Mutating a nanobody against sarcosine oxidase subunit gamma

The target is sarcosine oxidase subunit gamma from Cocleimonas: MSNFKLTAQTPLNGFDQNFGSASDGIKVSELLGHSLVSMAMPDDQKDALAKNIKAAYDVNLPEIGKFTASTVDNTRILRLQQEQCFVLFENKAANEANDTSSNAVPHIREKTKDAAYLSDQSDSWVMLKLSGKNVKTALERVCPIDLQPPAFNTFSVTRTAMEHLSVIIMQEGENEYLLFSPRSSAKSFMHMILTSIENVS

The starting nanobody, numbered sequentially rather than by an antibody scheme, is: QVQLVESGGGLVQAGGTLKLSCAASGSGFIIEDMAWYRQAPGKQRELVASINIFGDIEYADSVKGRFTISKDNAENTLYLRMNSLKPEDTAVYYCKAKVLRRGGWLDYWGQGTQVTVSS

Modelled complex:
Amino acid sequence: MSNFKLTAQTPLNGFDQNFGSASDGIKVSELLGHSLVSMAMPDDQKDALAKNIKAAYDVNLPEIGKFTASTVDNTRILRLQQEQCFVLFENKAANEANDTSSNAVPHIREKTKDAAYLSDQSDSWVMLKLSGKNVKTALERVCPIDLQPPAFNTFSVTRTAMEHLSVIIMQEGENEYLLFSPRSSAKSFMHMILTSIENVS
Amino acid sequence: QVQLVESGGGLVQAGGTLKLSCAASGSGFIIEDMAWYRQAPGKQRELVASINIFGDIEYADSVKGRFTISKDNAENTLYLRMNSLKPEDTAVYYCKAKVLRRGGWLDYWGQGTQVTVSS
């Protein structure tokens, strides 16, 4: 039996390319092998949820506009509003152990217990990783929020609109961003990104 | 500017196989879409197959199952493998690239390569 990988058709078919004037500048890749879960946080269970998250991931719940990062499953907890977070995490290999799927909600429910309402959002979003010295310059052409420190830093996350597309943007490092947009407009989103990259190249 | 150079055309008997290549060169552009078109004498130029930057492929009904389009992104080279060739496939085959440059869309065409299929 060949090395069969469990594959779902992704919105951008695993897009992974470098763009730039010299040989590097901006790398754009579709983020694969990750799950995204919406975690709604009831007011009367926030202390219990925070305790469960600390126990599972060794991190606190983030403040609005921030995310926290854990080495456990390479997890990020993103807080975009008072009562809701996204949990982004790296899937384990689909054929590891006897698990027939990387079902995201049961995985997160094991950690949150009854303290949150969960919804699998993995198939609702296209996810892009952008990196490189010119990446902020390219993003500034289409992003209406201020991406400069101290307004936006590593561990910042926000929801915005870029040329009428809904986008969640988060900063993983000085020259590294993750962007999420609705799956239904994935190719329009990618074309917008490519146009901005071409304009700064 | 983008320059497109086709190769691989020639004379082949019906049922035969040919592989066309199109090398794209130049700087300062992002290739959105590449395609093969063909034009037989006295007919309009028609799409044969296309592949976009995301890897989505389209074939004309007349070649589906016989022709295979592919692209080597590292070499920026477009291919068309033509199996089970028929006399009706006789045409000049053109490579086309749709590029994004400075916020605008530009189409570039190669010079064409002749494919002749004898009965």

Every structure and every effect on binding described here is a computational prediction, not a measurement.

Does Leu100Ser, in the nanobody's CDR3, raise affinity, lower it or leave it alone? It is predicted to lower it. In the starting design, our first reference, Leu100 only grazes Leu194, Thr195 and Glu198 on a helical stretch of the target. With serine there, the nanobody cannot be placed reliably on the target, which suggests that even this light hydrophobic contact is useful.

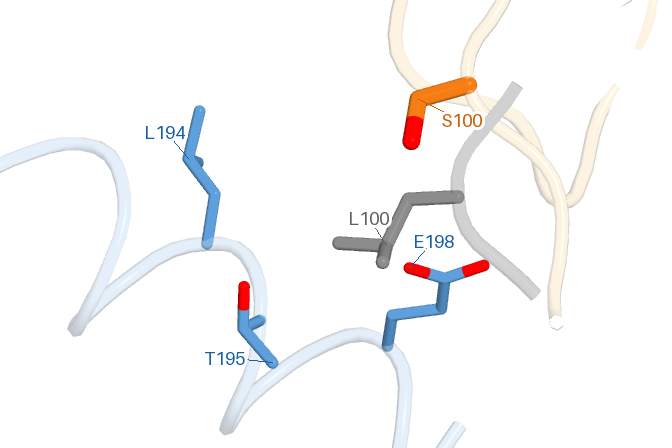
Leu100Ser beside target residues Leu194, Thr195 and Glu198, with the old side chain in gray, the new one in orange and the target's residues in blue. Each close-up shows one of several predicted models, with close polar atoms joined by dashes; the discussion ignores those that don't recur across predictions.

Before Leu100Lys goes on an order sheet, does it hurt binding? Yes, predicted binding suffers, and Leu100 stays. Lysine could in principle reach the target's Glu198 and pair with its charge, but no dependable binding mode emerges. A charged group may be a poor neighbor for the target's Leu194.

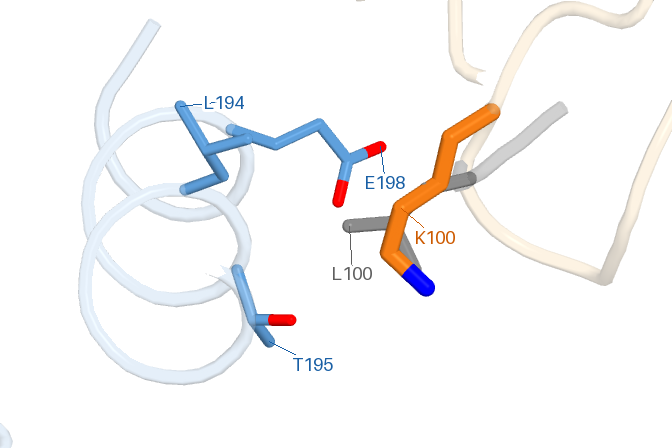
Leu100Lys with target residues Leu194, Thr195 and Glu198.

Does Phe54Tyr, in CDR2, compromise binding? No, it is predicted to strengthen it, and this mutant becomes the reference. Phe54 lies against the target's loop residues Leu12 and Phe15 and its helical residues Lys187, Met190 and His191. Tyrosine keeps the aromatic ring and all of that packing except the contact with His191.

The hydrogen bonds shift as well. The nanobody's Ile53 gains a backbone bond to the target's Gln17, while the bonds from position 54 to Asn13 and from the nanobody's Glu32 to His191 drop out. The added hydroxyl may settle the loop a little differently, but the contacts alone do not explain the gain.

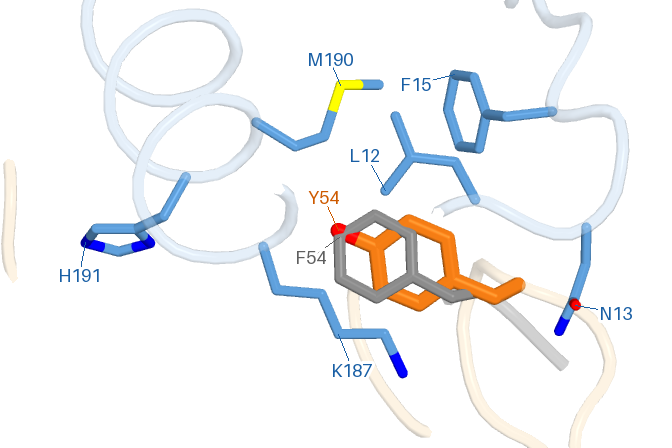
Phe54Tyr among target residues Leu12, Asn13, Phe15, Lys187, Met190 and His191.

Is the neighboring mutation Ile53Leu affinity-enhancing, affinity-reducing or neutral? The prediction is affinity-reducing, so isoleucine is kept. Besides its backbone bond to Gln17, Ile53 rests against two target rings, Phe15 and Phe19, whereas the leucine mutant has no well-defined position on the target. The two side chains match in size and are similarly greasy, so the likely difference is shape: isoleucine branches closer to the backbone.

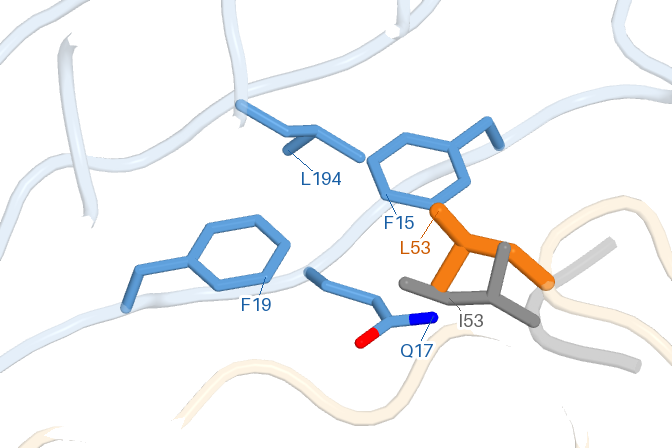
Ile53Leu with target residues Phe15, Gln17, Phe19 and Leu194.

Would making Tyr54Phe and Asp56Asn together hurt binding? Yes, modelled binding suffers badly, and neither is kept. In the reference, Asp56 in CDR2 forms a hydrogen bond with the target's Asn13 and a salt bridge with its Lys187. The double mutant gives no trustworthy complex. Since the starting design docks with Phe54 and differs from this mutant only at position 56, losing the negative charge probably does much of the damage, on top of giving up the tyrosine.

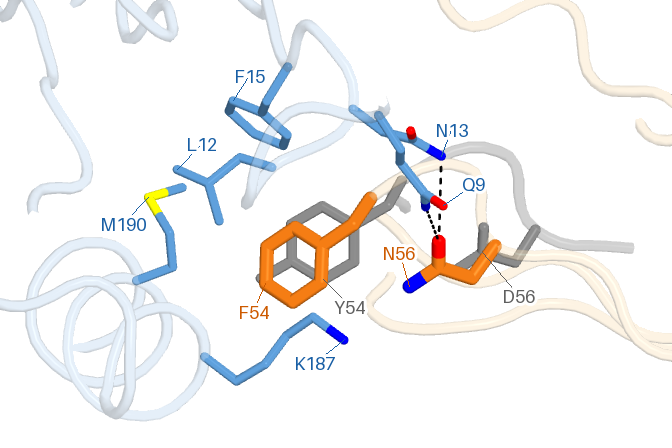
Tyr54Phe and Asp56Asn near target residues Leu12, Asn13, Phe15, Lys187 and Met190.

Is binding compromised by Ile30Asn, in CDR1? Yes, severely, according to the prediction, and the reference stands. Ile30 sits in a largely hydrophobic patch formed by the target's strand residue Phe19 and its helical residues Leu194, Ile197 and Glu198. With asparagine, no convincing fit is found. Burying an amide there would probably strip it of water without supplying good hydrogen-bond partners in return.

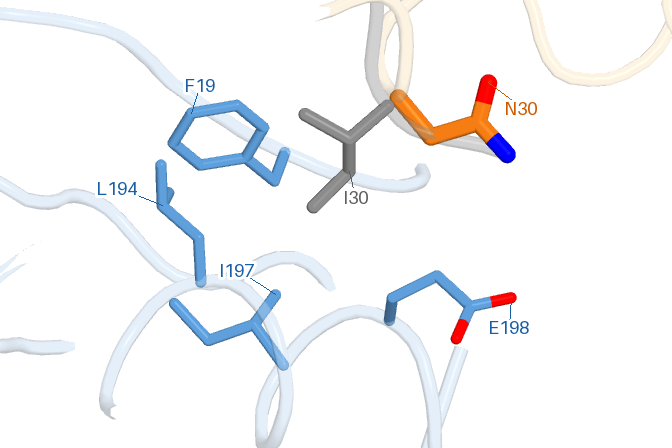
Ile30Asn laid onto the reference's pose, with target residues Phe19, Leu194, Ile197 and Glu198.

How should Ile30Trp combined with Arg102Lys be classed? It is computed to be strongly affinity-reducing, and both mutations are dropped. The mutant's placement is too uncertain to read contacts from. Tryptophan may be too bulky for the patch that Ile30 fills. Arg102, in CDR3, holds the target's Glu198 through a backbone hydrogen bond that lysine could also make, so tryptophan is the likelier culprit, though the pair cannot be separated here.

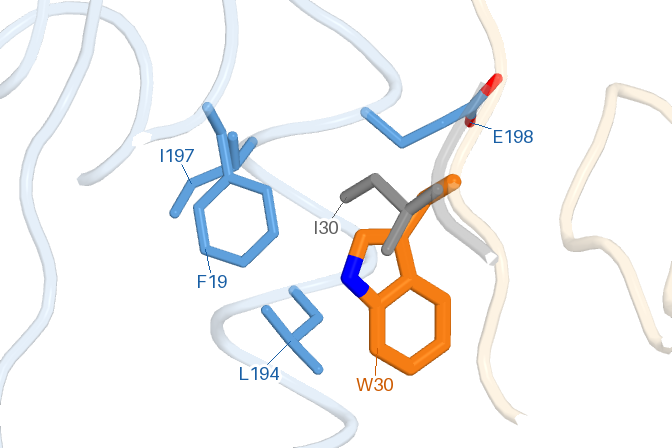
Ile30Trp overlaid on the reference's pose, beside target residues Phe19, Leu194, Ile197 and Glu198.

Does Ile30Leu cost the nanobody any binding? Yes, predicted binding falls sharply, and Ile30 stays. Leucine preserves the size and hydrophobicity of the side chain that meets the target's Phe19, Leu194, Ile197 and Glu198, yet the nanobody no longer docks with any certainty. As at position 53, the particular shape of isoleucine seems to matter, either for the fit or for the conformation of its own loop.

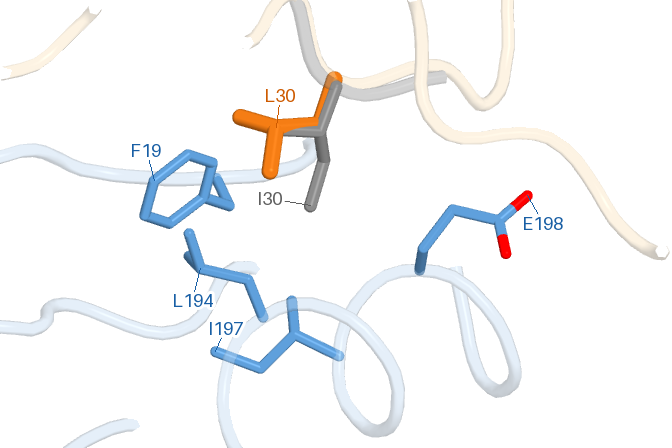
Ile30Leu placed on the reference's pose, among target residues Phe19, Leu194, Ile197 and Glu198.

Do Asp33Ser in CDR1 and Trp105Asp in CDR3 together compromise binding? They do not; they strengthen it in the prediction, and both pass into the new reference. Position 33 has no consistent contact with the target as either aspartate or serine. At position 105, a tryptophan leaning on the target's His191 gives way to an aspartate that hydrogen-bonds to it, and the nanobody's Leu100 also comes to rest against that histidine.

A carboxylate is a natural partner for a histidine ring, which can donate a hydrogen bond and sometimes carries a positive charge. That makes Asp105 a plausible contributor, but Ser33 could be helping indirectly, and the credit belongs to the pair.

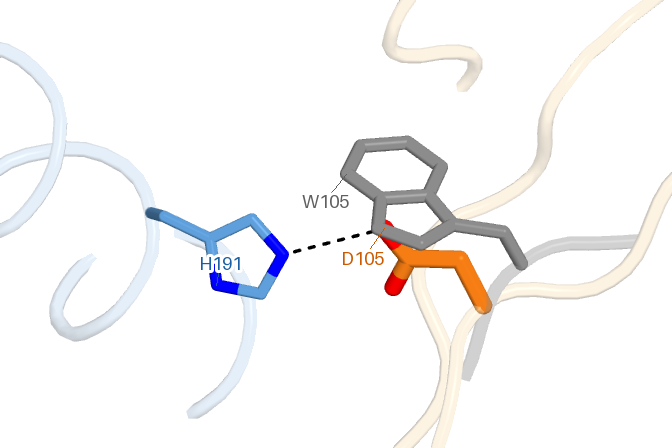
Trp105Asp next to the target's His191.

Do the reversions Tyr54Phe and Asp105Trp enhance affinity, reduce it or make no difference? Together they reduce predicted affinity, so Tyr54 and Asp105 remain. Phe54 regains its contact with the target's His191, and the nanobody's Glu32 regains its hydrogen bond there. However, the bond from Asp105 disappears, and the restored tryptophan finds no lasting contact. The nanobody's Leu100 also loses His191, and its Ile30 loses Ile197. This mutant is simply the starting design plus Ser33, so serine alone cannot account for the progress so far.

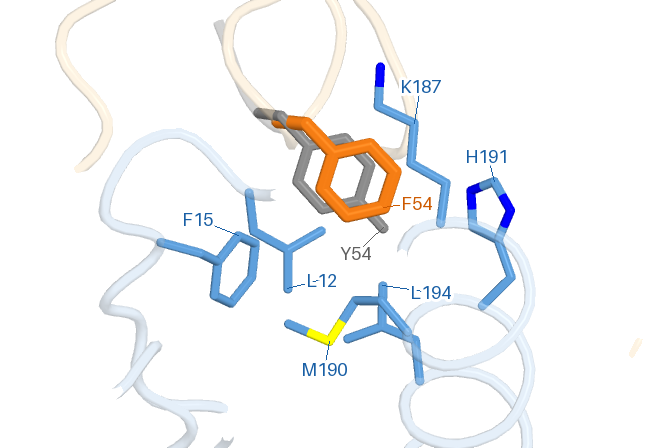
Tyr54Phe with target residues Leu12, Phe15, Lys187, Met190, His191 and Leu194.

If Leu100Ile were ordered, should we expect it to hurt binding? No, it is actually expected to help, and it becomes part of the reference. Isoleucine touches the same target residues as leucine does: His191, Leu194 and Thr195. The contacts therefore do not explain the improvement, though the different branching may fit the helical surface more snugly. Taken with the serine and lysine mutants, the result points to a preference for a hydrophobic side chain here.

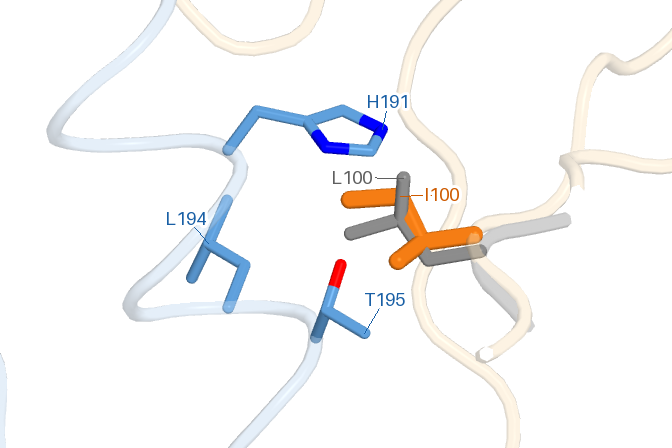
Leu100Ile beside target residues His191, Leu194 and Thr195.

Does pairing Ile53Leu with Asp105Asn compromise binding? Yes, modelled binding is heavily compromised, and the reference is unchanged. Beforehand, Ile53 lies against the target's Phe15 and Asp105 bonds to its His191; afterward, there is no reliable complex to inspect. Ile53Leu was already unfavorable alone in an earlier reference. Removing the charge at position 105 may add to the harm, but this mutant does not isolate that effect.

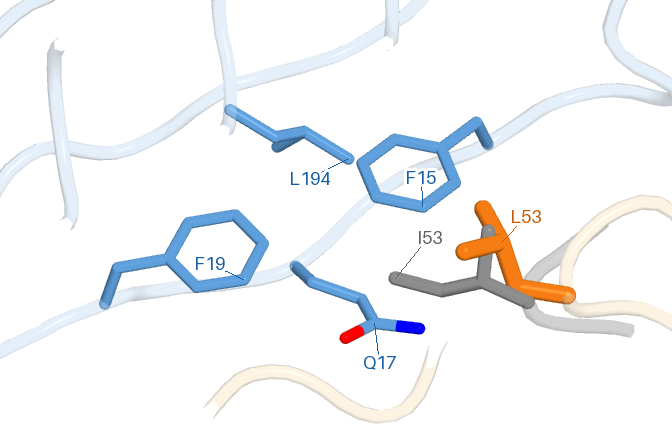
Ile53Leu near target residues Phe15, Gln17, Phe19 and Leu194.

Which way do Tyr54Lys and Asp56Gln move affinity? They lower it greatly in the prediction, and neither is carried forward. The mutant, which finds no settled position, lacks both the ring that covers the target's Leu12, Phe15, Lys187 and Met190 and the carboxylate that engages Asn13 and Lys187. It would also bring a positive charge close to that target lysine. Lost packing, a lost salt bridge and charge repulsion could all contribute.

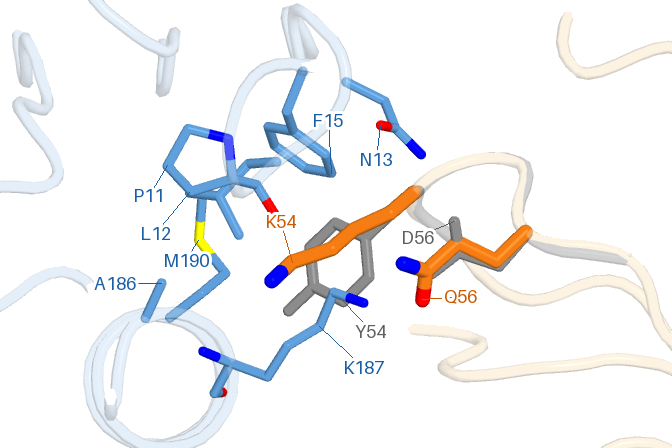
Tyr54Lys and Asp56Gln laid onto the reference's pose, with target residues including Leu12, Asn13, Phe15, Lys187 and Met190.

Would Ile30Lys harm binding to the target? Yes, the predicted loss is large, and isoleucine is retained. In the current reference, Ile30 packs against the target's Phe19. Lysine might seem able to reach the nearby Glu198 of the target, but no credible arrangement results. The site apparently suits a long, charged side chain no better than it suits asparagine or leucine.

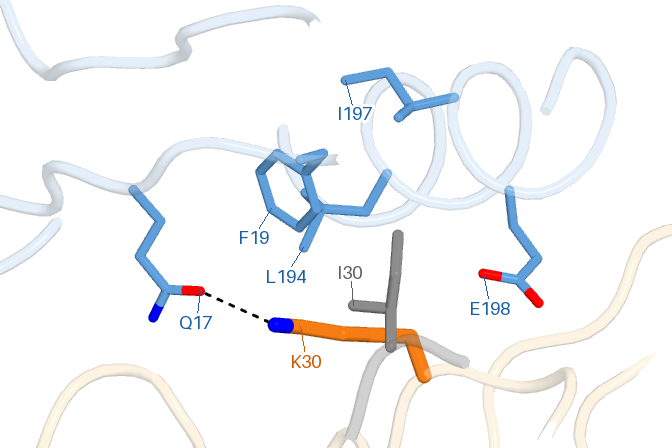
Ile30Lys with target residues Gln17, Phe19, Leu194, Ile197 and Glu198.

Does Glu32Leu, in CDR1, compromise binding? No, computed binding gets stronger, and the mutant becomes the reference. Glu32 by now only brushes the target's His191, whereas leucine packs against it. With the nanobody's Asp105 already bonded to that histidine, a nonpolar neighbor may be more useful than a second carboxylate.

CDR3 adjusts too. Ile100 trades its contact with His191 for one with the target's Glu198, Arg102 gives up its packing against Thr195, and both Arg102 and Gly103 recover backbone hydrogen bonds to Glu198. Part of the gain may come from these shifts.

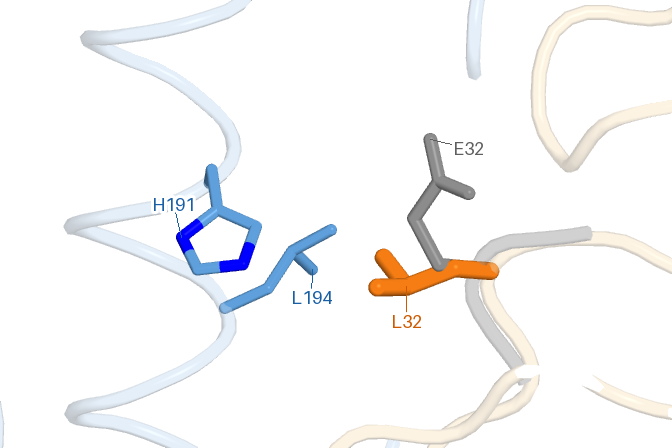
Glu32Leu beside target residues His191 and Leu194.

That mutant is the best design overall. It carries Glu32Leu, Asp33Ser, Phe54Tyr, Leu100Ile and Trp105Asp, has a confidently modelled interface, and is predicted to bind far better than the starting nanobody.

Its sequence is: QVQLVESGGGLVQAGGTLKLSCAASGSGFIILSMAWYRQAPGKQRELVASINIYGDIEYADSVKGRFTISKDNAENTLYLRMNSLKPEDTAVYYCKAKVIRRGGDLDYWGQGTQVTVSS

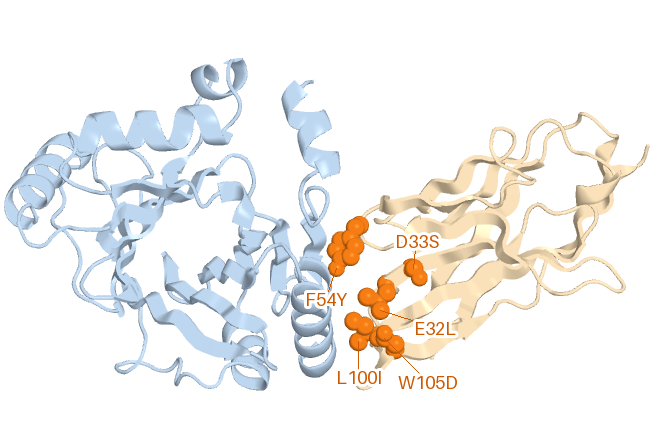
The whole final complex, with the target in pale blue, the nanobody in pale orange and the side chains that differ from the start as orange spheres.

Against this target, the predictions favor a binder with closely fitted hydrophobic side chains. They favor isoleucine at position 30 against the target's Phe19, Leu194 and Glu198, at position 53 against Phe15, and at position 100 against Leu194, Thr195 and Glu198. Position 54 does best with an aromatic ring, tyrosine ahead of phenylalanine, spanning Leu12, Phe15, Lys187 and Met190. At position 32, leucine is preferred to glutamate beside His191.

Around that packing, the favored polar contacts run from the binder's Asp56 to Asn13 and Lys187, from its Asp105 to His191, and from its Arg102 and Gly103 to Glu198 through backbone bonds. The evidence for both aspartates comes from double mutants, and Ser33 has no demonstrated role of its own.

The predictions argue against polar or charged side chains at positions 30 and 100 and, less directly, against neutralizing either aspartate or putting a bulky ring at position 30. They also warn against treating leucine and isoleucine as interchangeable, since isoleucine comes out ahead at positions 30, 53 and 100 alike.